# Mutants of a minibinder against bacterial aspartate kinase

The target is a bacterial aspartate kinase, or possibly one domain of it: MINNDYMERFVVSGITLDEKEAKVTIKKVPDEPGTAGFIFTQLAEASINVDMIIQTSTKQGKNDISFTIKEESLEDTRRAMEKVGEKLEIEEIIYDSDMAKVSLIGAGMQSHPGVAARMFACIGEKNINIDMISTSEIKISCVVRKNEGKKAVRAIHHEFKLDKEEDFET

The starting binder, and first parent, is: MTKEEYREFGELFDYLYAKYKGAEISFDKEMGTIAIKVFDKNGNPTTTTYMLDDAYEMYLEAQQ

Structure prediction before any mutation:
């Protein structure tokens, strides 16, 4: 039997950094069927690309919803959300444009334990707070403060001994 | 979070990702929640959301 050492080995294909991200948090949205769909349809109709969507329910029948957008879409998003607020009872909408998104891209992550632990620990060793996380079969993305994005990338590069260095023109 | 807390947090994600193969797993610090989006054979998603503490309890029980 071929031992599974190669299948357990995480192979990083790269690291990406997006320094122009913003987070939108919608507090206490009514937890009714179709409410989230309405919100994201309105954003789509305004040509706003959203990412890293998370939604949770509270015991009081309300949802908190967060997502990321490109910083350049922030004003259009604010306008679209004002129109949403005319139709939905929303307690608060929080906009935070001090975000960078750092992504670790690799092969074999779906069956390789320890990748997230190593990534988050090395970021934590640099005293970088992680605001949001999203994972998939090929990617782990972390949202951090904008001015800590490059430091996070360097920490990850060192931890995983990557075969590429990201070149971020500034 | 402390450095050790981030390490434990990463171990939680590794556990969830291994348990829910093919899922998208996300976290929002402000909400304190983890969302697990699982796709069926047709690509239709189902999302389950846990408070962070509940997700840790699930992980710790699996370690027994």
């Amino acid at each position: 039997m071929i031992n599974n050492d190669y299948m357990e080995r995480f192979v990083v294909s790269g690291i990406t950094l997006d320094e122009k991200e913003a987070k939108v948090t919608i507090k206490k949205v009514p937890d009714e069927p179709g409410t989230a769909g309405f919100i994201f349809t309105q954003l789509a109709e305004a040509s706003i690309n959203v990412d890293m969507i998370i939604q949770t329910s509270t015991k009081q029948g309300k949802n908190d919803i967060s997502f990321t957008i490109k910083e350049e879409s922030l004003e259009d998003t604010r306008r679209a959300m004002e129109k949403v607020g005319e139709k939905l009872e929303i307690e608060e909408i929080i906009y935070d444009s001090d975000m960078a998104k750092v992504s670790l891209i690799g092969a074999g992550m779906q069956s390789h334990p320890g990748v997230a632990a190593r990534m988050f620990a090395c970021i934590g060793e640099k005293n970088i707070n992680i605001d949001m996380i999203s994972t998939s079969e090929i990617k782990i993305s972390c949202v951090v403060r904008k001015n800590e994005g490059k430091k996070a990338v360097r920490a990850i590069h060192h931890e995983f001994k990557l075969d590429k260095e990201e070149d971020f023109e500034t | 979070m402390t450095k050790e807390e981030y390490r434990e947090f990463g171990e939680l994600f590794d556990y969830l990702y291994a348990k829910y193969k093919g899922a998208e797993i996300s976290f929002d610090k402000e909400m304190g929640t983890i969302a697990i989006k699982v796709f069926d054979k047709n690509g239709n998603p189902t999302t389950t959301t846990y408070m962070l503490d509940d997700a840790y309890e699930m992980y710790l029980e699996a370690q027994q």

Every effect described here rests on how a model rates a predicted interface, so structures and outcomes alike are computed, not measured.

1. What does G10W/E30Q/M31H do to the starting binder? It is predicted to be very harmful. In the parent, Met31 rests against target Ile54, Thr56 and Asp64, Glu30 grazes target Lys23, and Gly10 lies near target Ala116, Ala117 and Phe120. The mutant cannot be placed reliably. Tryptophan may crowd the target helix, but no single mutation can be blamed.

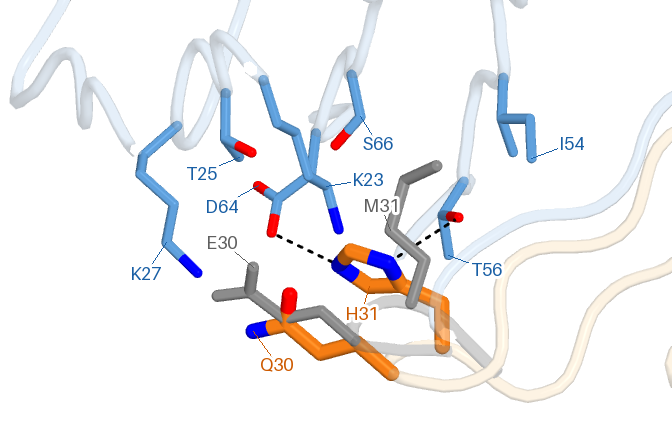
Binder mutations M31H and E30Q near target Lys23, Ile54, Thr56 and Asp64, with old side chains gray, new ones orange and target residues blue. In every panel, a dashed line is a polar contact in that particular model; the text follows the consensus of the predictions, so the two can differ.

2. How does Y6M, in the binder's first helix, fare? It scores about level with the parent, which stays. Tyr6 touches target Phe120, Gly124 and Ile130 and hydrogen bonds to the Ile130 backbone. Methionine keeps only the packing against Gly124 and Ile130, which apparently suffices here.

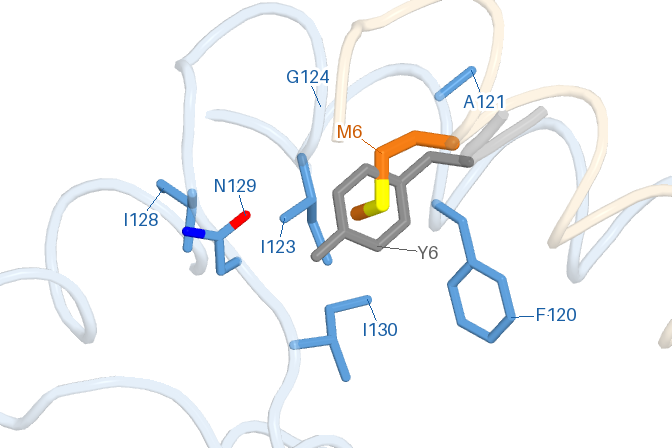
Y6M beside target Phe120, Gly124 and Ile130.

3. What about Y6H at the same position? It is predicted to be harmless but brings no gain, so Tyr6 remains. The smaller ring loses target Phe120, keeps Gly124 and Ile130, and hydrogen bonds to the target backbone at Ile128 instead of Ile130.

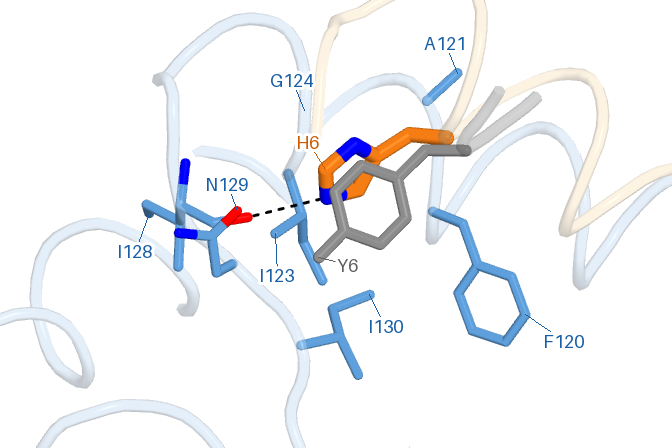
Y6H beside target Phe120, Gly124, Ile128 and Ile130.

4. How does A23V/S26E/T49K compare with the parent? It scores below it. The parent's loop residue Ala23 skims target Thr135 and Ser136, while its strand residues Ser26 and Thr49 meet target Ile54 and Thr56, respectively. New charges may suit these uncharged partners poorly, but the mutant gives no dependable complex to inspect.

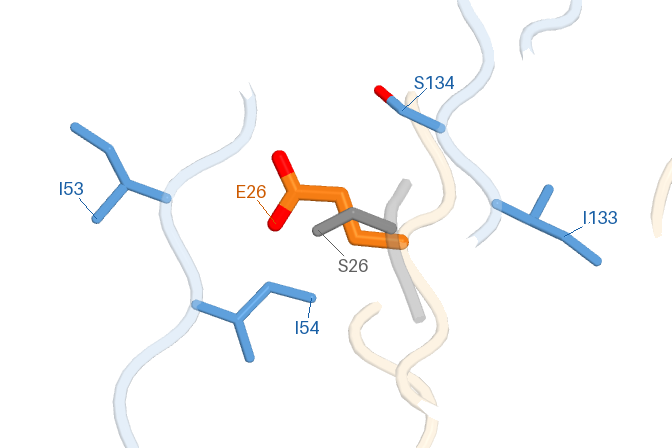
S26E near target Ile53, Ile54, Ile133 and Ser134.

5. What follows from K3T/F13L/D28L? The calculation strongly disfavors it, and its position on the target becomes uncertain. The parent's Lys3 meets target Gly124 and Glu125, its Phe13 nestles against target Phe120, Ile133 and Thr135, and its Asp28 forms a salt bridge with target Lys23. Any of these mutations could contribute.

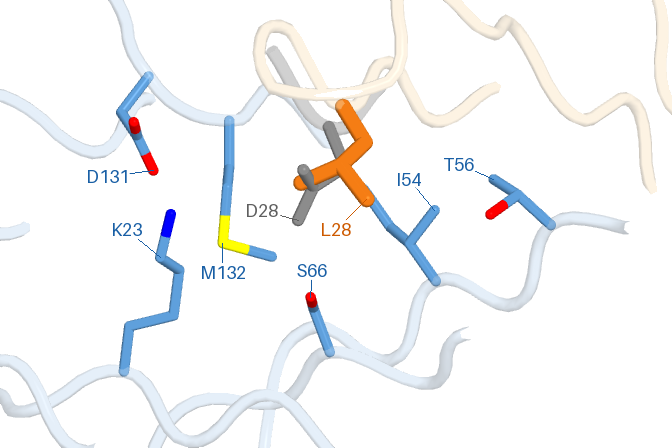
D28L near target Lys23, Ile54 and Ser66.

6. What is the effect of F9L/D28L/E30D? This mutant is a far better predicted binder and becomes the parent. In the binder's helix, Leu9 keeps the contact with target Phe120 but gives up Ile133. Binder Leu28 lies against target Ile54 and Ser66, losing aspartate's hydrogen bond to Ser66 and salt bridge to Lys23. In the binder's loop, Asp30 now pairs with that lysine, which Glu30 hardly touched, despite the like charge of target Asp131 nearby. The gain belongs to the combination.

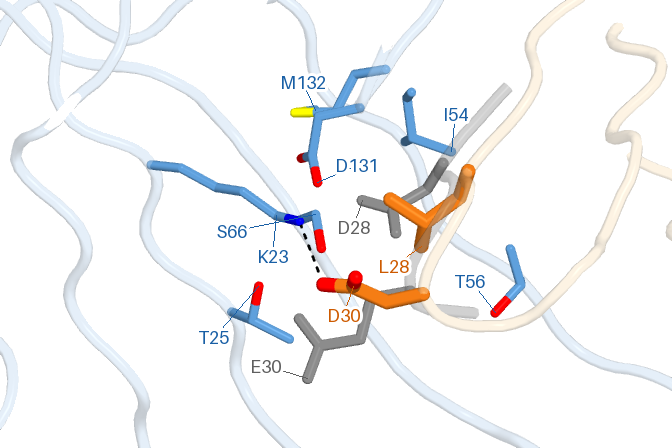
D28L and E30D near target Lys23, Ile54, Ser66 and Asp131.

7. How does the new parent respond to E11P? The mutant scores far below it. Both side chains only brush target Ala117, but binder Tyr6 loses target Phe120, and binder Lys3 and Arg7 lose target Ala121. Proline cannot donate a backbone hydrogen bond and probably distorts the helix carrying these residues.

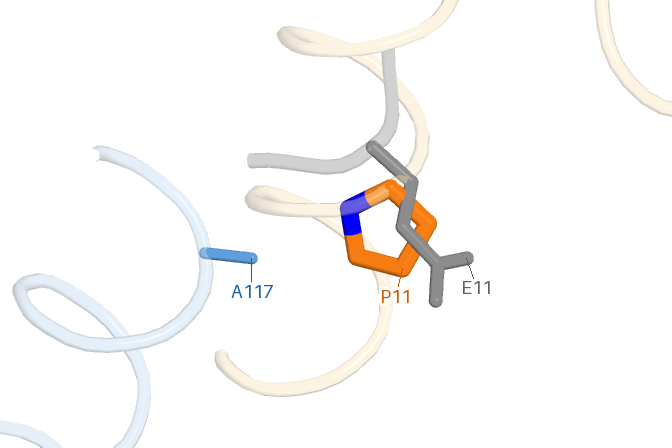
E11P beside target Ala117.

8. What happens with F13M/D14L/S26V? It underperforms badly in silico. Binder Met13 keeps phenylalanine's partners, and Val26 adds target Met52 to Ile54. Binder Leu14 touches target Ser111 and Pro113 but lacks aspartate's hydrogen bond to the target Gly114 backbone. Losing that bond or the aromatic ring may matter, though neither loss is isolated.

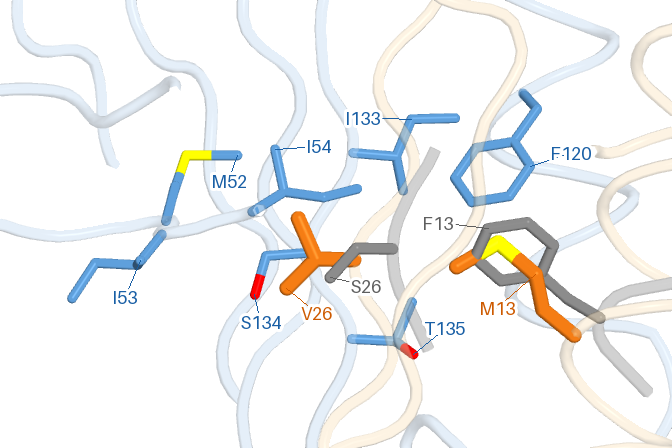
F13M and S26V near target Met52, Ile54, Phe120, Ile133 and Thr135.

9. Does T49I, on the binder's third strand, change the prediction? Yes, it makes a much poorer predicted binder. Either residue sits against target Thr56, so the direct contact does not explain the drop. Elsewhere, binder Met31 gains target Thr56 and binder Arg7 loses target Ala121.

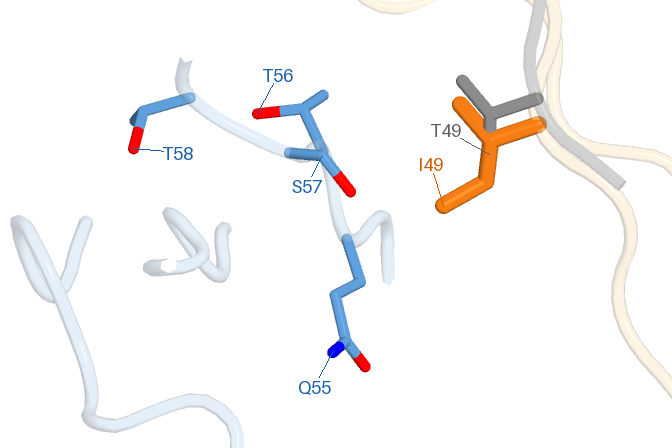
T49I near target Gln55, Thr56 and Ser57.

10. Where does F27I rank? It scores far below the parent and has no reliable binding arrangement. Binder Phe27 pairs backbone to backbone with target Ile133 and also lays its side chain against it. Isoleucine suits strands, so the likelier problem is losing the broad ring that supports this pairing.

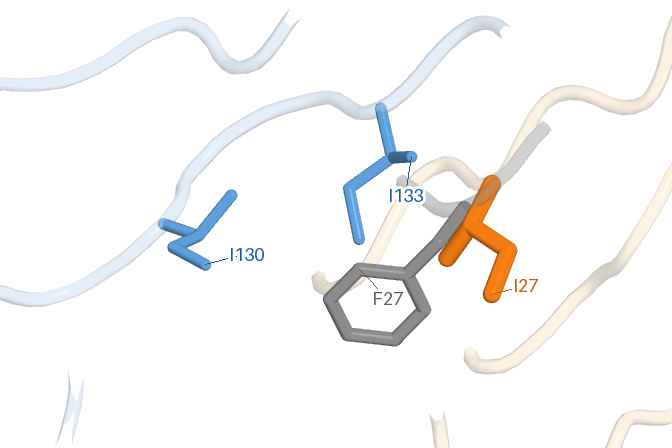
F27I beside target Ile130 and Ile133.

11. What does Y6L do? It is predicted to be very harmful. Leucine keeps target Phe120 and Ile130 but loses Gly124 and the hydrogen bond to Ile130. Methionine also lacks that bond without penalty, so leucine's branched shape may be responsible, or this parent may be less tolerant than the starting binder.

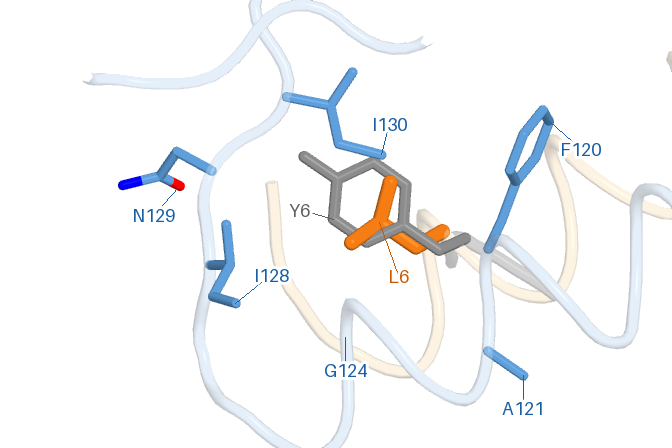
Y6L beside target Phe120, Gly124 and Ile130.

12. How does the loop mutation D30L fare? It is strongly disfavored by the calculation, which cannot settle on a complex. Leucine cannot replace the salt bridge from binder Asp30 to target Lys23. With leucine also at binder position 28, that lysine is probably left without an acidic partner.

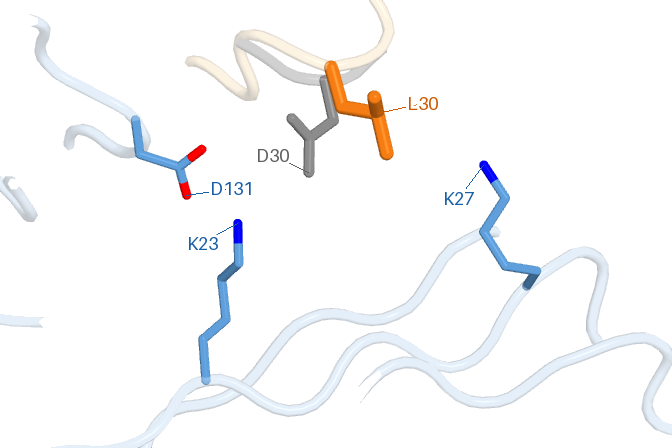
D30L near target Lys23, Lys27 and Asp131.

13. What comes of F13T? The mutant is a far poorer predicted binder, with no trustworthy placement. Small, polar threonine probably cannot cover the largely nonpolar patch of target Phe120, Ile133 and Thr135 as the phenylalanine ring does.

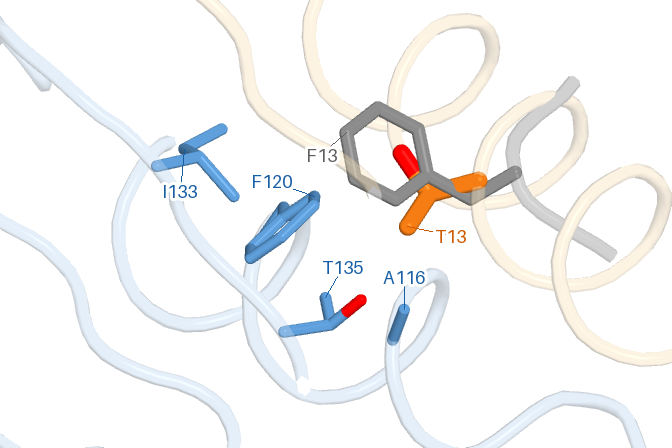
F13T near target Ala116, Phe120, Ile133 and Thr135.

14. How does R7V/D14T/A23R compare? It scores far below the parent. Binder Val7 only grazes target Ala121, where arginine rested. Binder Thr14 hydrogen bonds to the target backbone at Pro113 instead of Gly114. Binder Arg23 loses alanine's backbone hydrogen bond to target Gln110 and finds no lasting partner. Their effects cannot be separated.

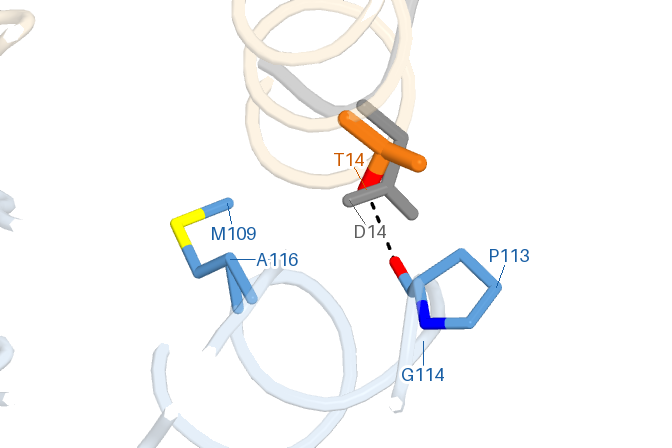
D14T near target Pro113, Gly114 and Ala116.

15. What does A23G do in the loop before the binder's first strand? It is predicted to be very helpful, and the mutant becomes the parent. Glycine gives up the bond to target Gln110 and just brushes Glu137, while binder Tyr17 shifts its hydrogen bond from target Thr135 to Glu137. These contacts do not readily explain the gain; glycine's flexibility may let the loop turn more easily.

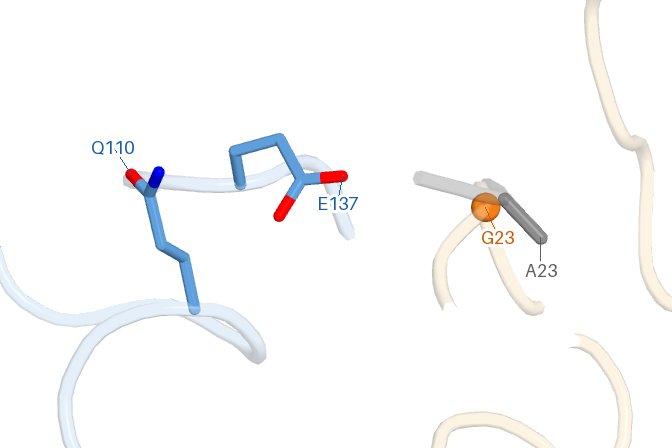
A23G near target Gln110 and Glu137.

16. What happens when L28D restores the starting residue? The mutant outperforms the parent in silico and replaces it. Leucine touches target Ile54 and Met132; aspartate keeps Ile54 and regains the salt bridge to target Lys23 and hydrogen bond to Ser66. Binder Met31, Thr33 and Ala35 also close onto target Ile54. These gains seem to outweigh any repulsion from target Asp131, suggesting that D28L was not what helped mutant 6.

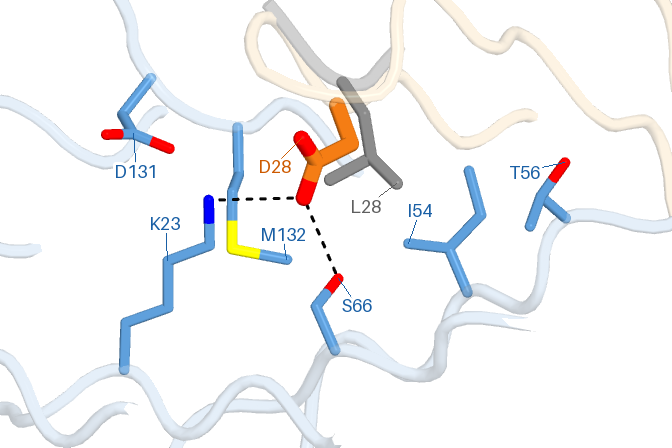
L28D near target Lys23, Ile54, Ser66, Asp131 and Met132.

17. Does R7I alter the picture? It is predicted to be harmless, without a gain, so the parent stays. Arginine lightly touches target Ala117 and Ala121, and isoleucine sits more closely against Ala121, a contact that seems to count for little.

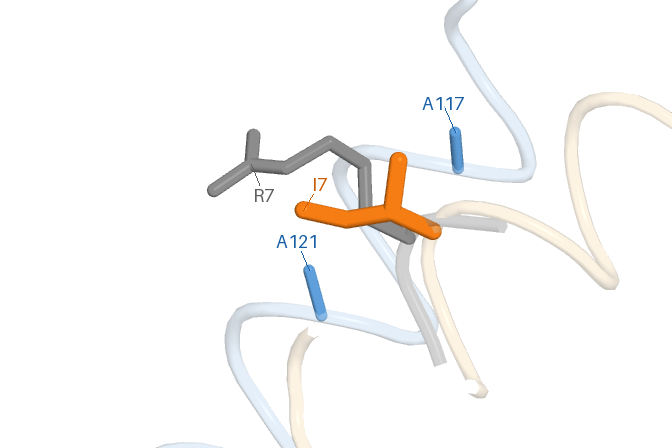
R7I beside target Ala117 and Ala121.

The best design is mutant 16, which carries F9L/A23G/E30D relative to the start, scores far above it and has a confidently predicted interface: MTKEEYRELGELFDYLYAKYKGGEISFDKDMGTIAIKVFDKNGNPTTTTYMLDDAYEMYLEAQQ

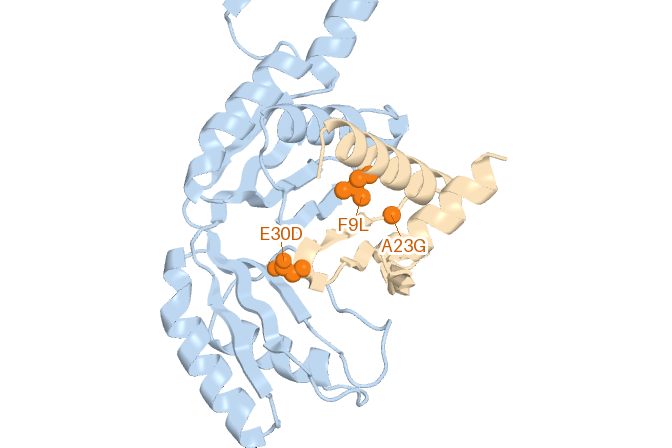
The final complex, with the target pale blue, the binder pale orange and side chains that differ from the start as orange spheres.

The predictions favor a binder whose Ile25, Phe27 and Lys29 pair through their backbones with target Thr135, Ile133 and Asp131. Aromatic rings at binder positions 13 and 27 cover the nonpolar surface around target Phe120 and Ile133, with binder Tyr6 and Leu9 alongside. Aspartates at binder positions 28 and 30 are favored opposite target Lys23, as is glycine at binder position 23. Binder Asp14 bonds to the target Gly114 backbone, while binder Ser26, Met31, Thr33 and Ala35 gather around target Ile54.

In the binder, the predictions disfavor proline at helix position 11, threonine at 13, isoleucine at 27 or 49, and leucine at 6, 28 or 30. Methionine or histidine at 6 and isoleucine at 7 are tolerated in the parents tested, but offer no predicted advantage.